Scientist: The target is the protein-export chaperone SecB from Myroides odoratimimus: MEQKENKARLQFENFVVPEFYAQKIVDDSGFENIFDLEPRAVISRKEKQFHISIAIELVDLDSGIKINMLGIGVFSYDVGNEEELLSYMGLNGPAIVFPYLRSFISTYTANSGLNTVTIPTLNLSMFKQSIIENIIDLDNE

The starting nanobody is: QVQLVESGGALVQPGGSLRLSCAASGFSISSMWVRWYRQAPGKEREWVAGMDALIGRTSYEDSVKGRFTISRDDARNTVYLQMNSLKPEDTAVYYCNVFGREQYWGQGTQVTVSS

In silico complex, binder last:
Amino acid sequence: MEQKENKARLQFENFVVPEFYAQKIVDDSGFENIFDLEPRAVISRKEKQFHISIAIELVDLDSGIKINMLGIGVFSYDVGNEEELLSYMGLNGPAIVFPYLRSFISTYTANSGLNTVTIPTLNLSMFKQSIIENIIDLDNE
Amino acid sequence: QVQLVESGGALVQPGGSLRLSCAASGFSISSMWVRWYRQAPGKEREWVAGMDALIGRTSYEDSVKGRFTISRDDARNTVYLQMNSLKPEDTAVYYCNVFGREQYWGQGTQVTVSS
């Protein structure tokens, strides 16, 4: 007899940073402040697993730093309800991943002899529709 | 140019074994989500096995579990599917699929299991 009452319906498995670039701005001519986030979701329904990736481009002239970063949160799930799954990818997943990305940048800048940068708190629900509309479903071309 | 090329498909007797290869060029598979699919004539393509490098997890469709093993050799930039105890219902074209920043598909390799 198998018991499932202790399994999480959504599990956060890992956060990884496959791409990271940081540069000190010595001469700020030709630079503008930039803060762009591009969250995306990729799912395999057969494996019951999805990734939330957040790409960030940050140019902060006050701190004198440029950062490009890709952070990926990996999740597994055990639900059949499509509406709930879309909510996981559009809301819960991004809300879990974003603090990791924010912490990474703050820790990197604090420990690198650069001015510490902390990216602002965002209303992550603003990304829900864009994420859901652009889901990459690996099992359905 | 980015490319995935499958090989190793053959005609085998039931109970036999094959190893399929999927060689990648133009990109590295080392941090990618790798999957095998198959498609029998007149049927929908179905997922067979997957390996997500970011968490080191492998997974298998129920009918192949215990018989098939997905693996990879990062030095050769190649994914493998070891298929043991082959059955006639395993007859299909097998496709390699890889996802990183983009999704790539191979052209397929034919496996035929027939006595």

Colleague: All structures here, and all verdicts on whether a change helps, harms or maintains binding, are computed rather than measured.

Scientist: The first round is I29R in the binder's CDR1, where isoleucine has no stable target contact. What happens?

Colleague: It is predicted to improve binding and becomes the current lead. The arginine has no stable partner either, and binder Y37 loses its hydrogen bonds to the target, so the contacts don't explain the gain.

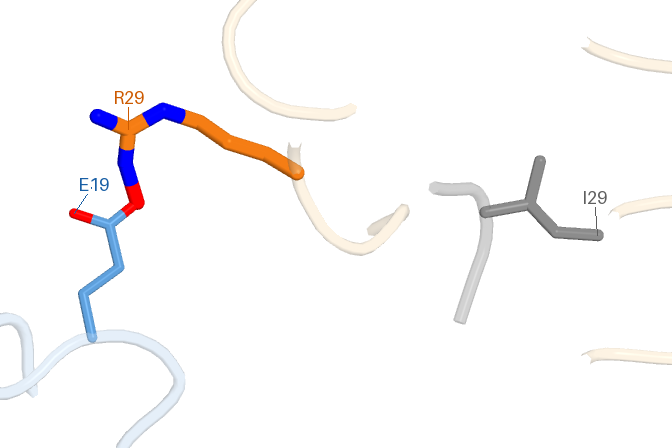
I29R near target E19, with the old binder overlaid on the new pose, the old side chain gray, the new orange and the target blue. Throughout, dashed lines are the polar contacts of just the one model drawn; the description keeps to bonds found in a majority of the models.

Scientist: In CDR2, I55 rests against target E13 and V74. What about I55K?

Colleague: Predicted binding is much weaker. Lysine forms a salt bridge with E13 but leaves V74, suggesting that nonpolar packing matters more here than an extra charge pair.

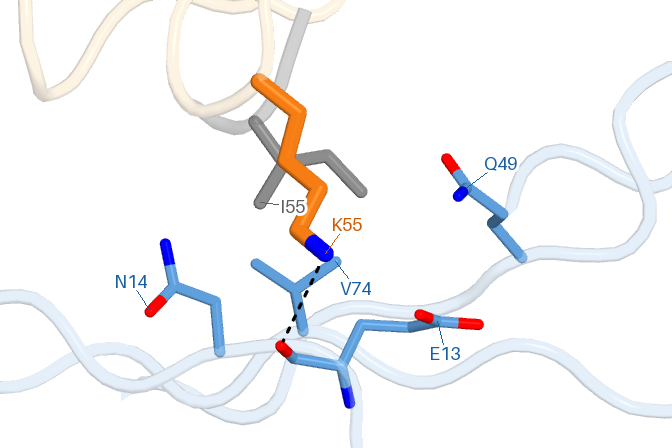
I55K with target E13 and V74.

Scientist: Next come W33L, G50L and Q103R. W33 contacts target V42, S44, Q49, F50, H51 and L138 and hydrogen-bonds to E47. G50 grazes E47, and Q103 has no regular partner.

Colleague: The variant ranks far worse and docks differently. L33 meets target I136, L50 meets L138, and R103 approaches the target's positively charged R40. Lost tryptophan packing, crowding and charge repulsion could each contribute.

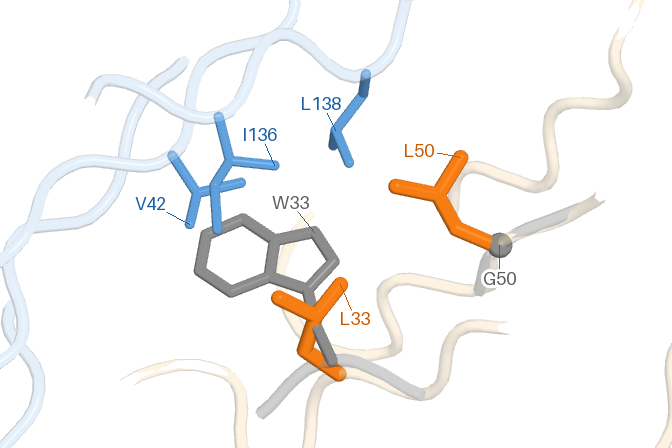
W33L and G50L with target V42, I136 and L138, the old binder overlaid on the new pose.

Scientist: What about G50S, D52F and I55L? D52 hydrogen-bonds to target Q49 and H51, while G50 borders E47 and I55 touches E13 and V74.

Colleague: Together they are predicted to diminish binding greatly. S50 bonds to target E47, F52 lies against H51 and V74, and L55 shifts to N14 and V16. Binder L54 loses target H51, I72 and V74, perhaps displaced by the phenylalanine.

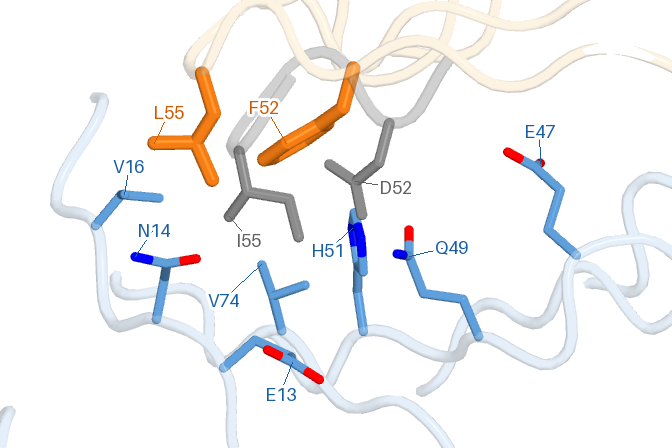
D52F and I55L with target N14, V16, H51 and V74.

Scientist: And W33F, G50D and S59L? W33 covers the patch around target H51, and the other two adjoin target E47.

Colleague: That ranks far worse, with no reliable binding arrangement. Aspartate beside E47 might be repelled, but no substitution can be singled out.

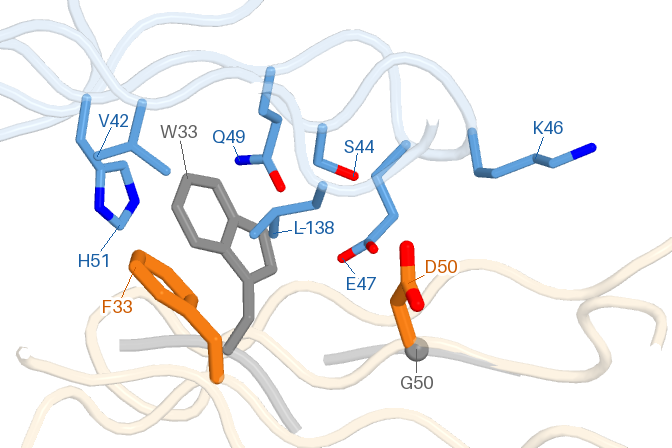
W33F and G50D overlaid on the earlier pose, with target E47, H51 and L138.

Scientist: What does D52S do alone, given the aspartate's bonds to target Q49 and H51?

Colleague: It is predicted to impair binding. Serine keeps the Q49 bond but loses H51, probably because it is too short to reach both.

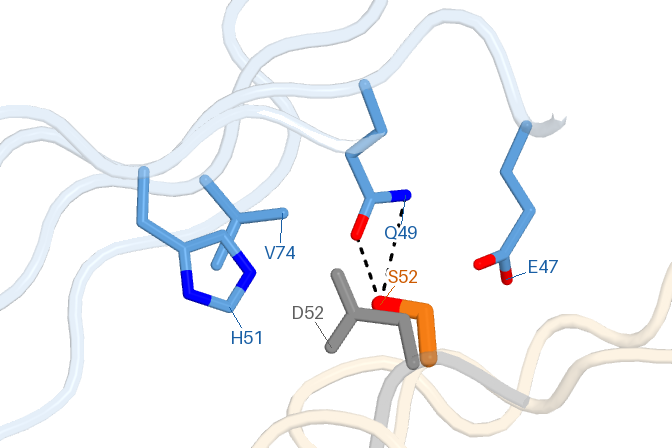
D52S with target Q49 and H51.

Scientist: And D52G, at that same hydrogen-bonding position?

Colleague: Predicted binding is far weaker, and the docking is uncertain. Glycine offers no side chain for those bonds and may also loosen the loop.

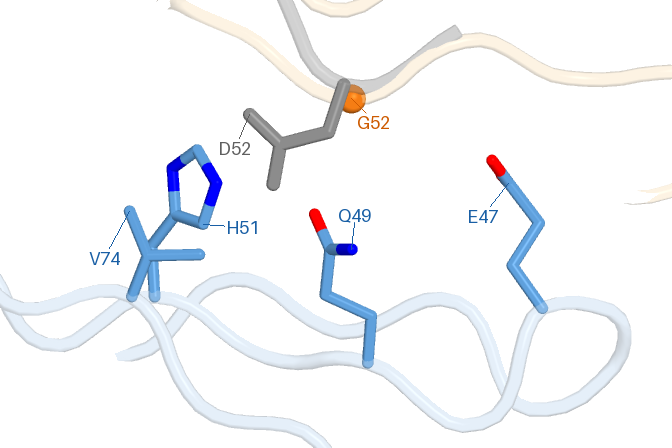
D52G with target Q49 and H51.

Scientist: Next are V34Y, F99Y and R101F. Only F99, in CDR3, consistently touches the target, at V42, I136 and L138.

Colleague: The set is predicted to boost binding and joins I29R in the current lead. Y99 keeps those partners, F101 reaches target L70, and Y34 makes no lasting contact. Added nonpolar packing is a plausible cause, though no substitution is isolated.

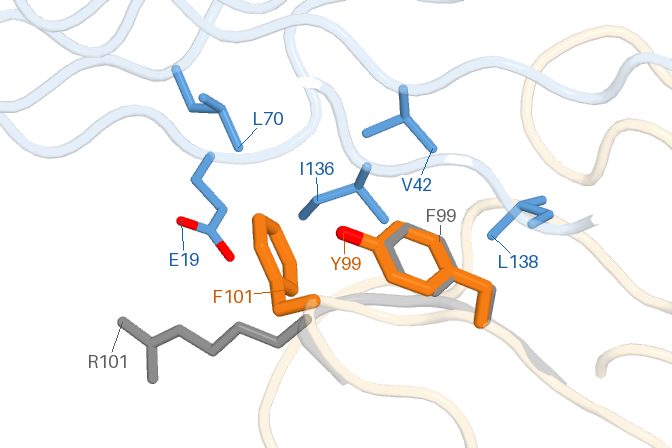
F99Y and R101F with target V42, L70, I136 and L138.

Scientist: How about S30I, D52N and F101I? S30 skims target P18 and E19, D52 now bonds to H51, and F101 touches L70.

Colleague: They are predicted to be neutral, so the current lead stays. I30 settles against target P18, N52 bonds to Q49 and H51, and I101 loses L70. Gains and losses may cancel.

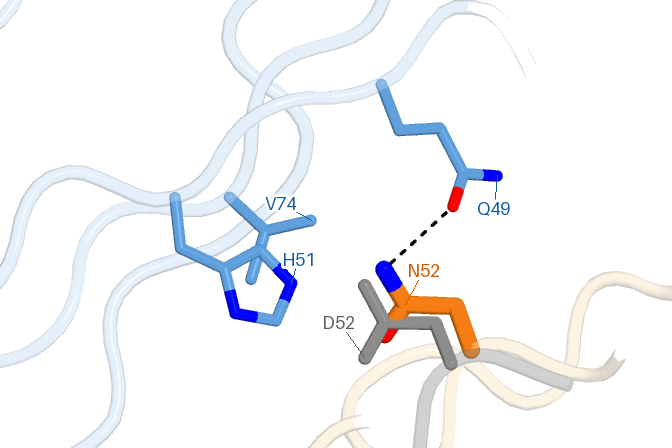
D52N with target Q49, H51 and V74.

Scientist: S59 lies against target E47. What does S59D do?

Colleague: It ranks about the same and isn't kept. Aspartate still touches E47 despite their like charges; the contacts don't show why that is tolerated.

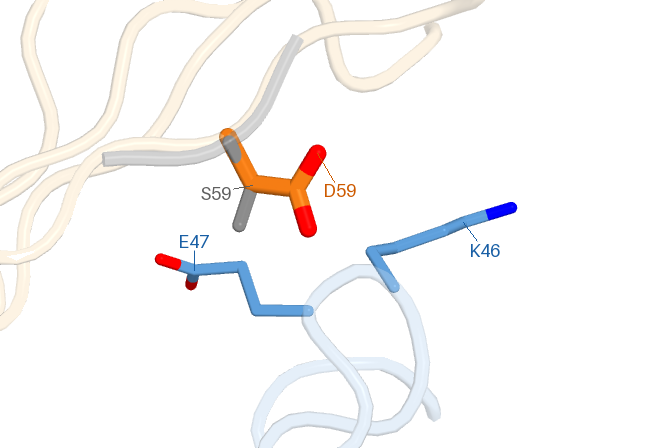
S59D with target K46 and E47.

Scientist: Now take L54G, I55L and Y99F. L54 nestles among target V16, H51, I72 and V74, I55 meets E13 and V74, and Y99 covers V42, I136 and L138.

Colleague: The combination is predicted to be strongly deleterious. G54 loses its hold on the target and L55 retains only E13, while F99 keeps the tyrosine's partners. Lost hydrophobic packing in CDR2 is the likeliest cause.

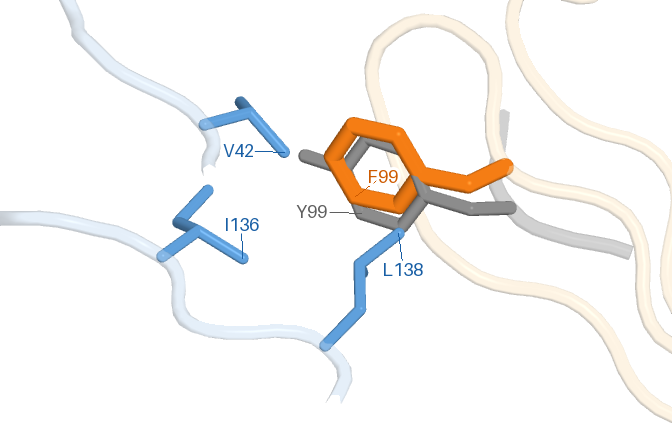
Y99F with target V42, I136 and L138.

Scientist: What about G50Y alone, where glycine just brushes target E47?

Colleague: It ranks far worse, with no dependable pose. Every replacement here so far has been in a much weaker design by prediction, so there is probably little room for a side chain.

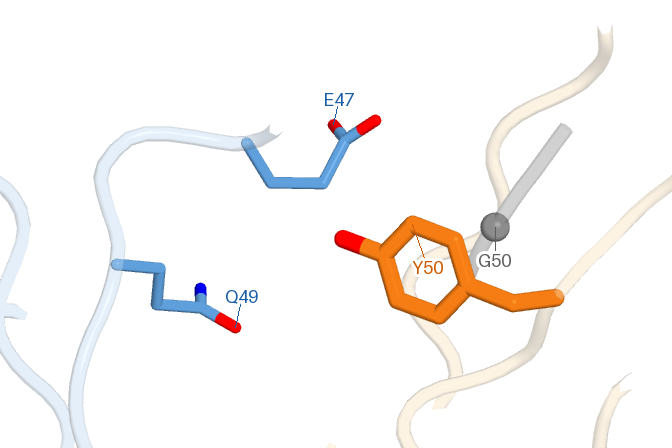
G50Y with target E47 and Q49.

Scientist: Then S30G, D52N and Q103L? S30 sits at the edge of target P18 and E19, D52 bonds to H51, and Q103 now touches L138.

Colleague: Predicted binding is essentially unchanged, and the current lead stands. G30 has no firm contact, N52 bonds to target Q49 and H51, and L103 meets E141. Asparagine again seems able to fill the aspartate's role.

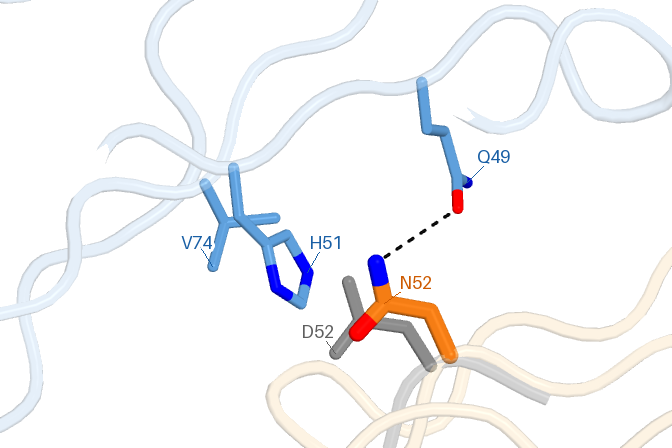
D52N beside target Q49 and H51.

Scientist: Consider G50K, M51F and I55T. G50 borders target E47, the M51 backbone hydrogen-bonds to it, and I55 contacts E13 and V74.

Colleague: These are predicted to impair binding severely, and no trustworthy pose emerges. Crowding at position 50 and polarity at 55 would fit earlier rounds, but their effects can't be separated from that of M51F.

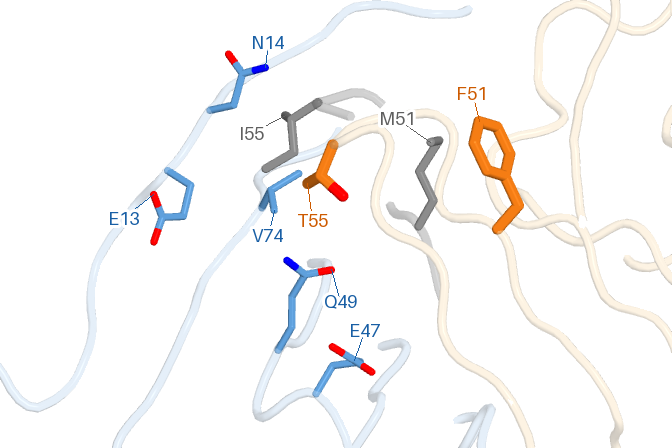
I55T and M51F with target E13, E47 and V74.

Scientist: What of W33F, S59G and Y99R? W33 touches target S44, Q49, H51 and L138, S59 touches E47, and Y99 spans V42, I136 and L138.

Colleague: Predicted binding is much weaker. F33 trades target Q49 for E47, G59 loses contact, and R99 holds only L138. Binder F101 also leaves target L70. Arginine probably suits this nonpolar patch poorly, though all three changes may matter.

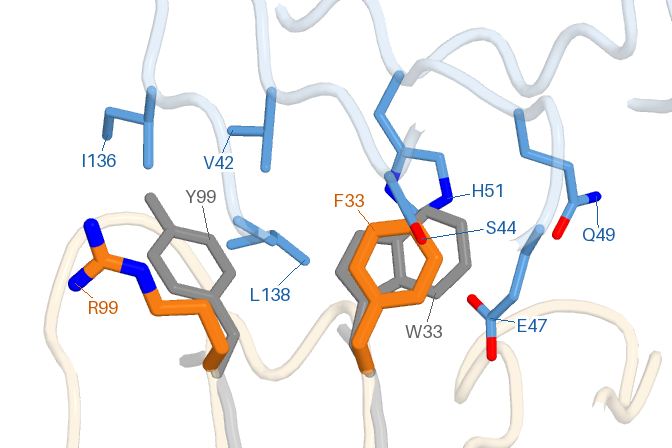
W33F and Y99R with target V42, H51, I136 and L138.

Scientist: How do S31P, M32L and G100S fare? M32 lies against target H51 and I72; the others have no stable partners.

Colleague: They are predicted to be beneficial, and all enter the current lead. L32 touches only I72, and neither P31 nor S100 gains a partner, so contacts don't account for it. Proline might stiffen CDR1 usefully, but that is conjecture.

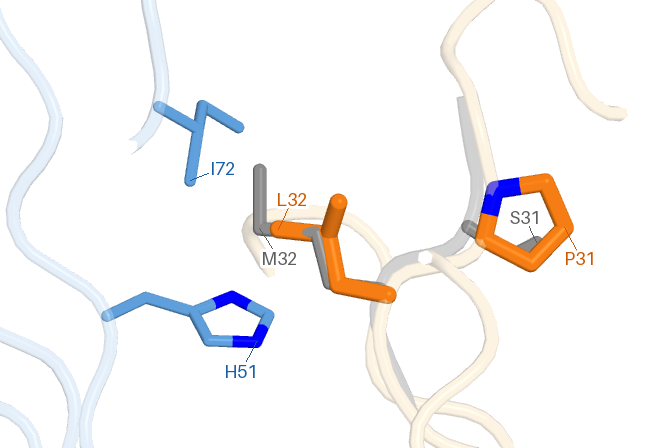
M32L and S31P with target H51 and I72.

Scientist: And D52N by itself, with the aspartate bonded to target Q49 and H51?

Colleague: It ranks about level and isn't carried forward. The similarly sized asparagine keeps both bonds, suggesting that reach and hydrogen bonding matter more than charge.

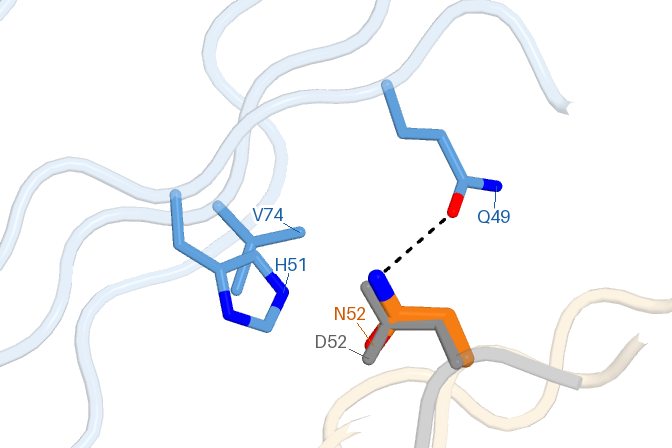
D52N near target Q49, H51 and V74.

Scientist: What about R29Y, R35K and Y99N? R29 now forms a salt bridge with target E19. R35 bridges to E47 and D139, bonds to S44 and the L138 backbone, and leans on L138. Y99 covers V42, I136 and L138.

Colleague: They are predicted to diminish binding sharply. Y29 hardly reaches E19, K35 keeps only the S44 bond, and N99 retains only L138. Lost salt bridges and lost aromatic packing probably both contribute.

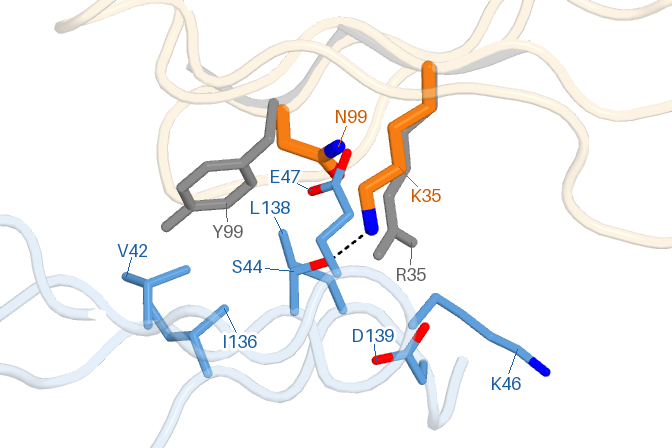
R35K and Y99N with target V42, S44, E47, I136, L138 and D139.

Scientist: Which design comes out best overall?

Colleague: The one carrying I29R, S31P, M32L, V34Y, F99Y, G100S and R101F. It ranks far better than the start, and its interface is confidently predicted. Its sequence is: QVQLVESGGALVQPGGSLRLSCAASGFSRSPLWYRWYRQAPGKEREWVAGMDALIGRTSYEDSVKGRFTISRDDARNTVYLQMNSLKPEDTAVYYCNVYSFEQYWGQGTQVTVSS

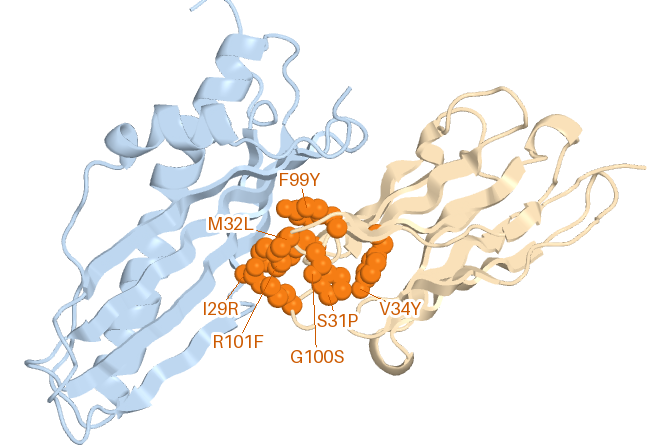
The whole final complex, with the target pale blue, the binder pale orange and side chains that differ from the start as orange spheres.

Scientist: So what does this target want from a binder?

Colleague: The predictions favor hydrophobic cover for its strands and the adjoining loop. That means tryptophan at binder position 33 against target V42, S44, F50, H51 and L138, and aliphatic side chains at 32, 54 and 55 over target V16, I72 and V74. In CDR3, they favor tyrosine or phenylalanine at 99 against target V42, I136 and L138, with F101 reaching target L70.

Around that packing, they favor aspartate or asparagine at 52 for target Q49 and H51. The best design also pairs arginines with the target's acids: R29 with E19, R35 with E47 and D139, and R57 with E13. Position 57 is never varied, however, and several other preferences rest on combined substitutions.

They argue against bulk at 50, lysine at 55 and a shorter side chain at 52, each seen in isolation. Less directly, they disfavor shrinking W33 or L54, replacing R35, or giving up the aromatic ring at 99.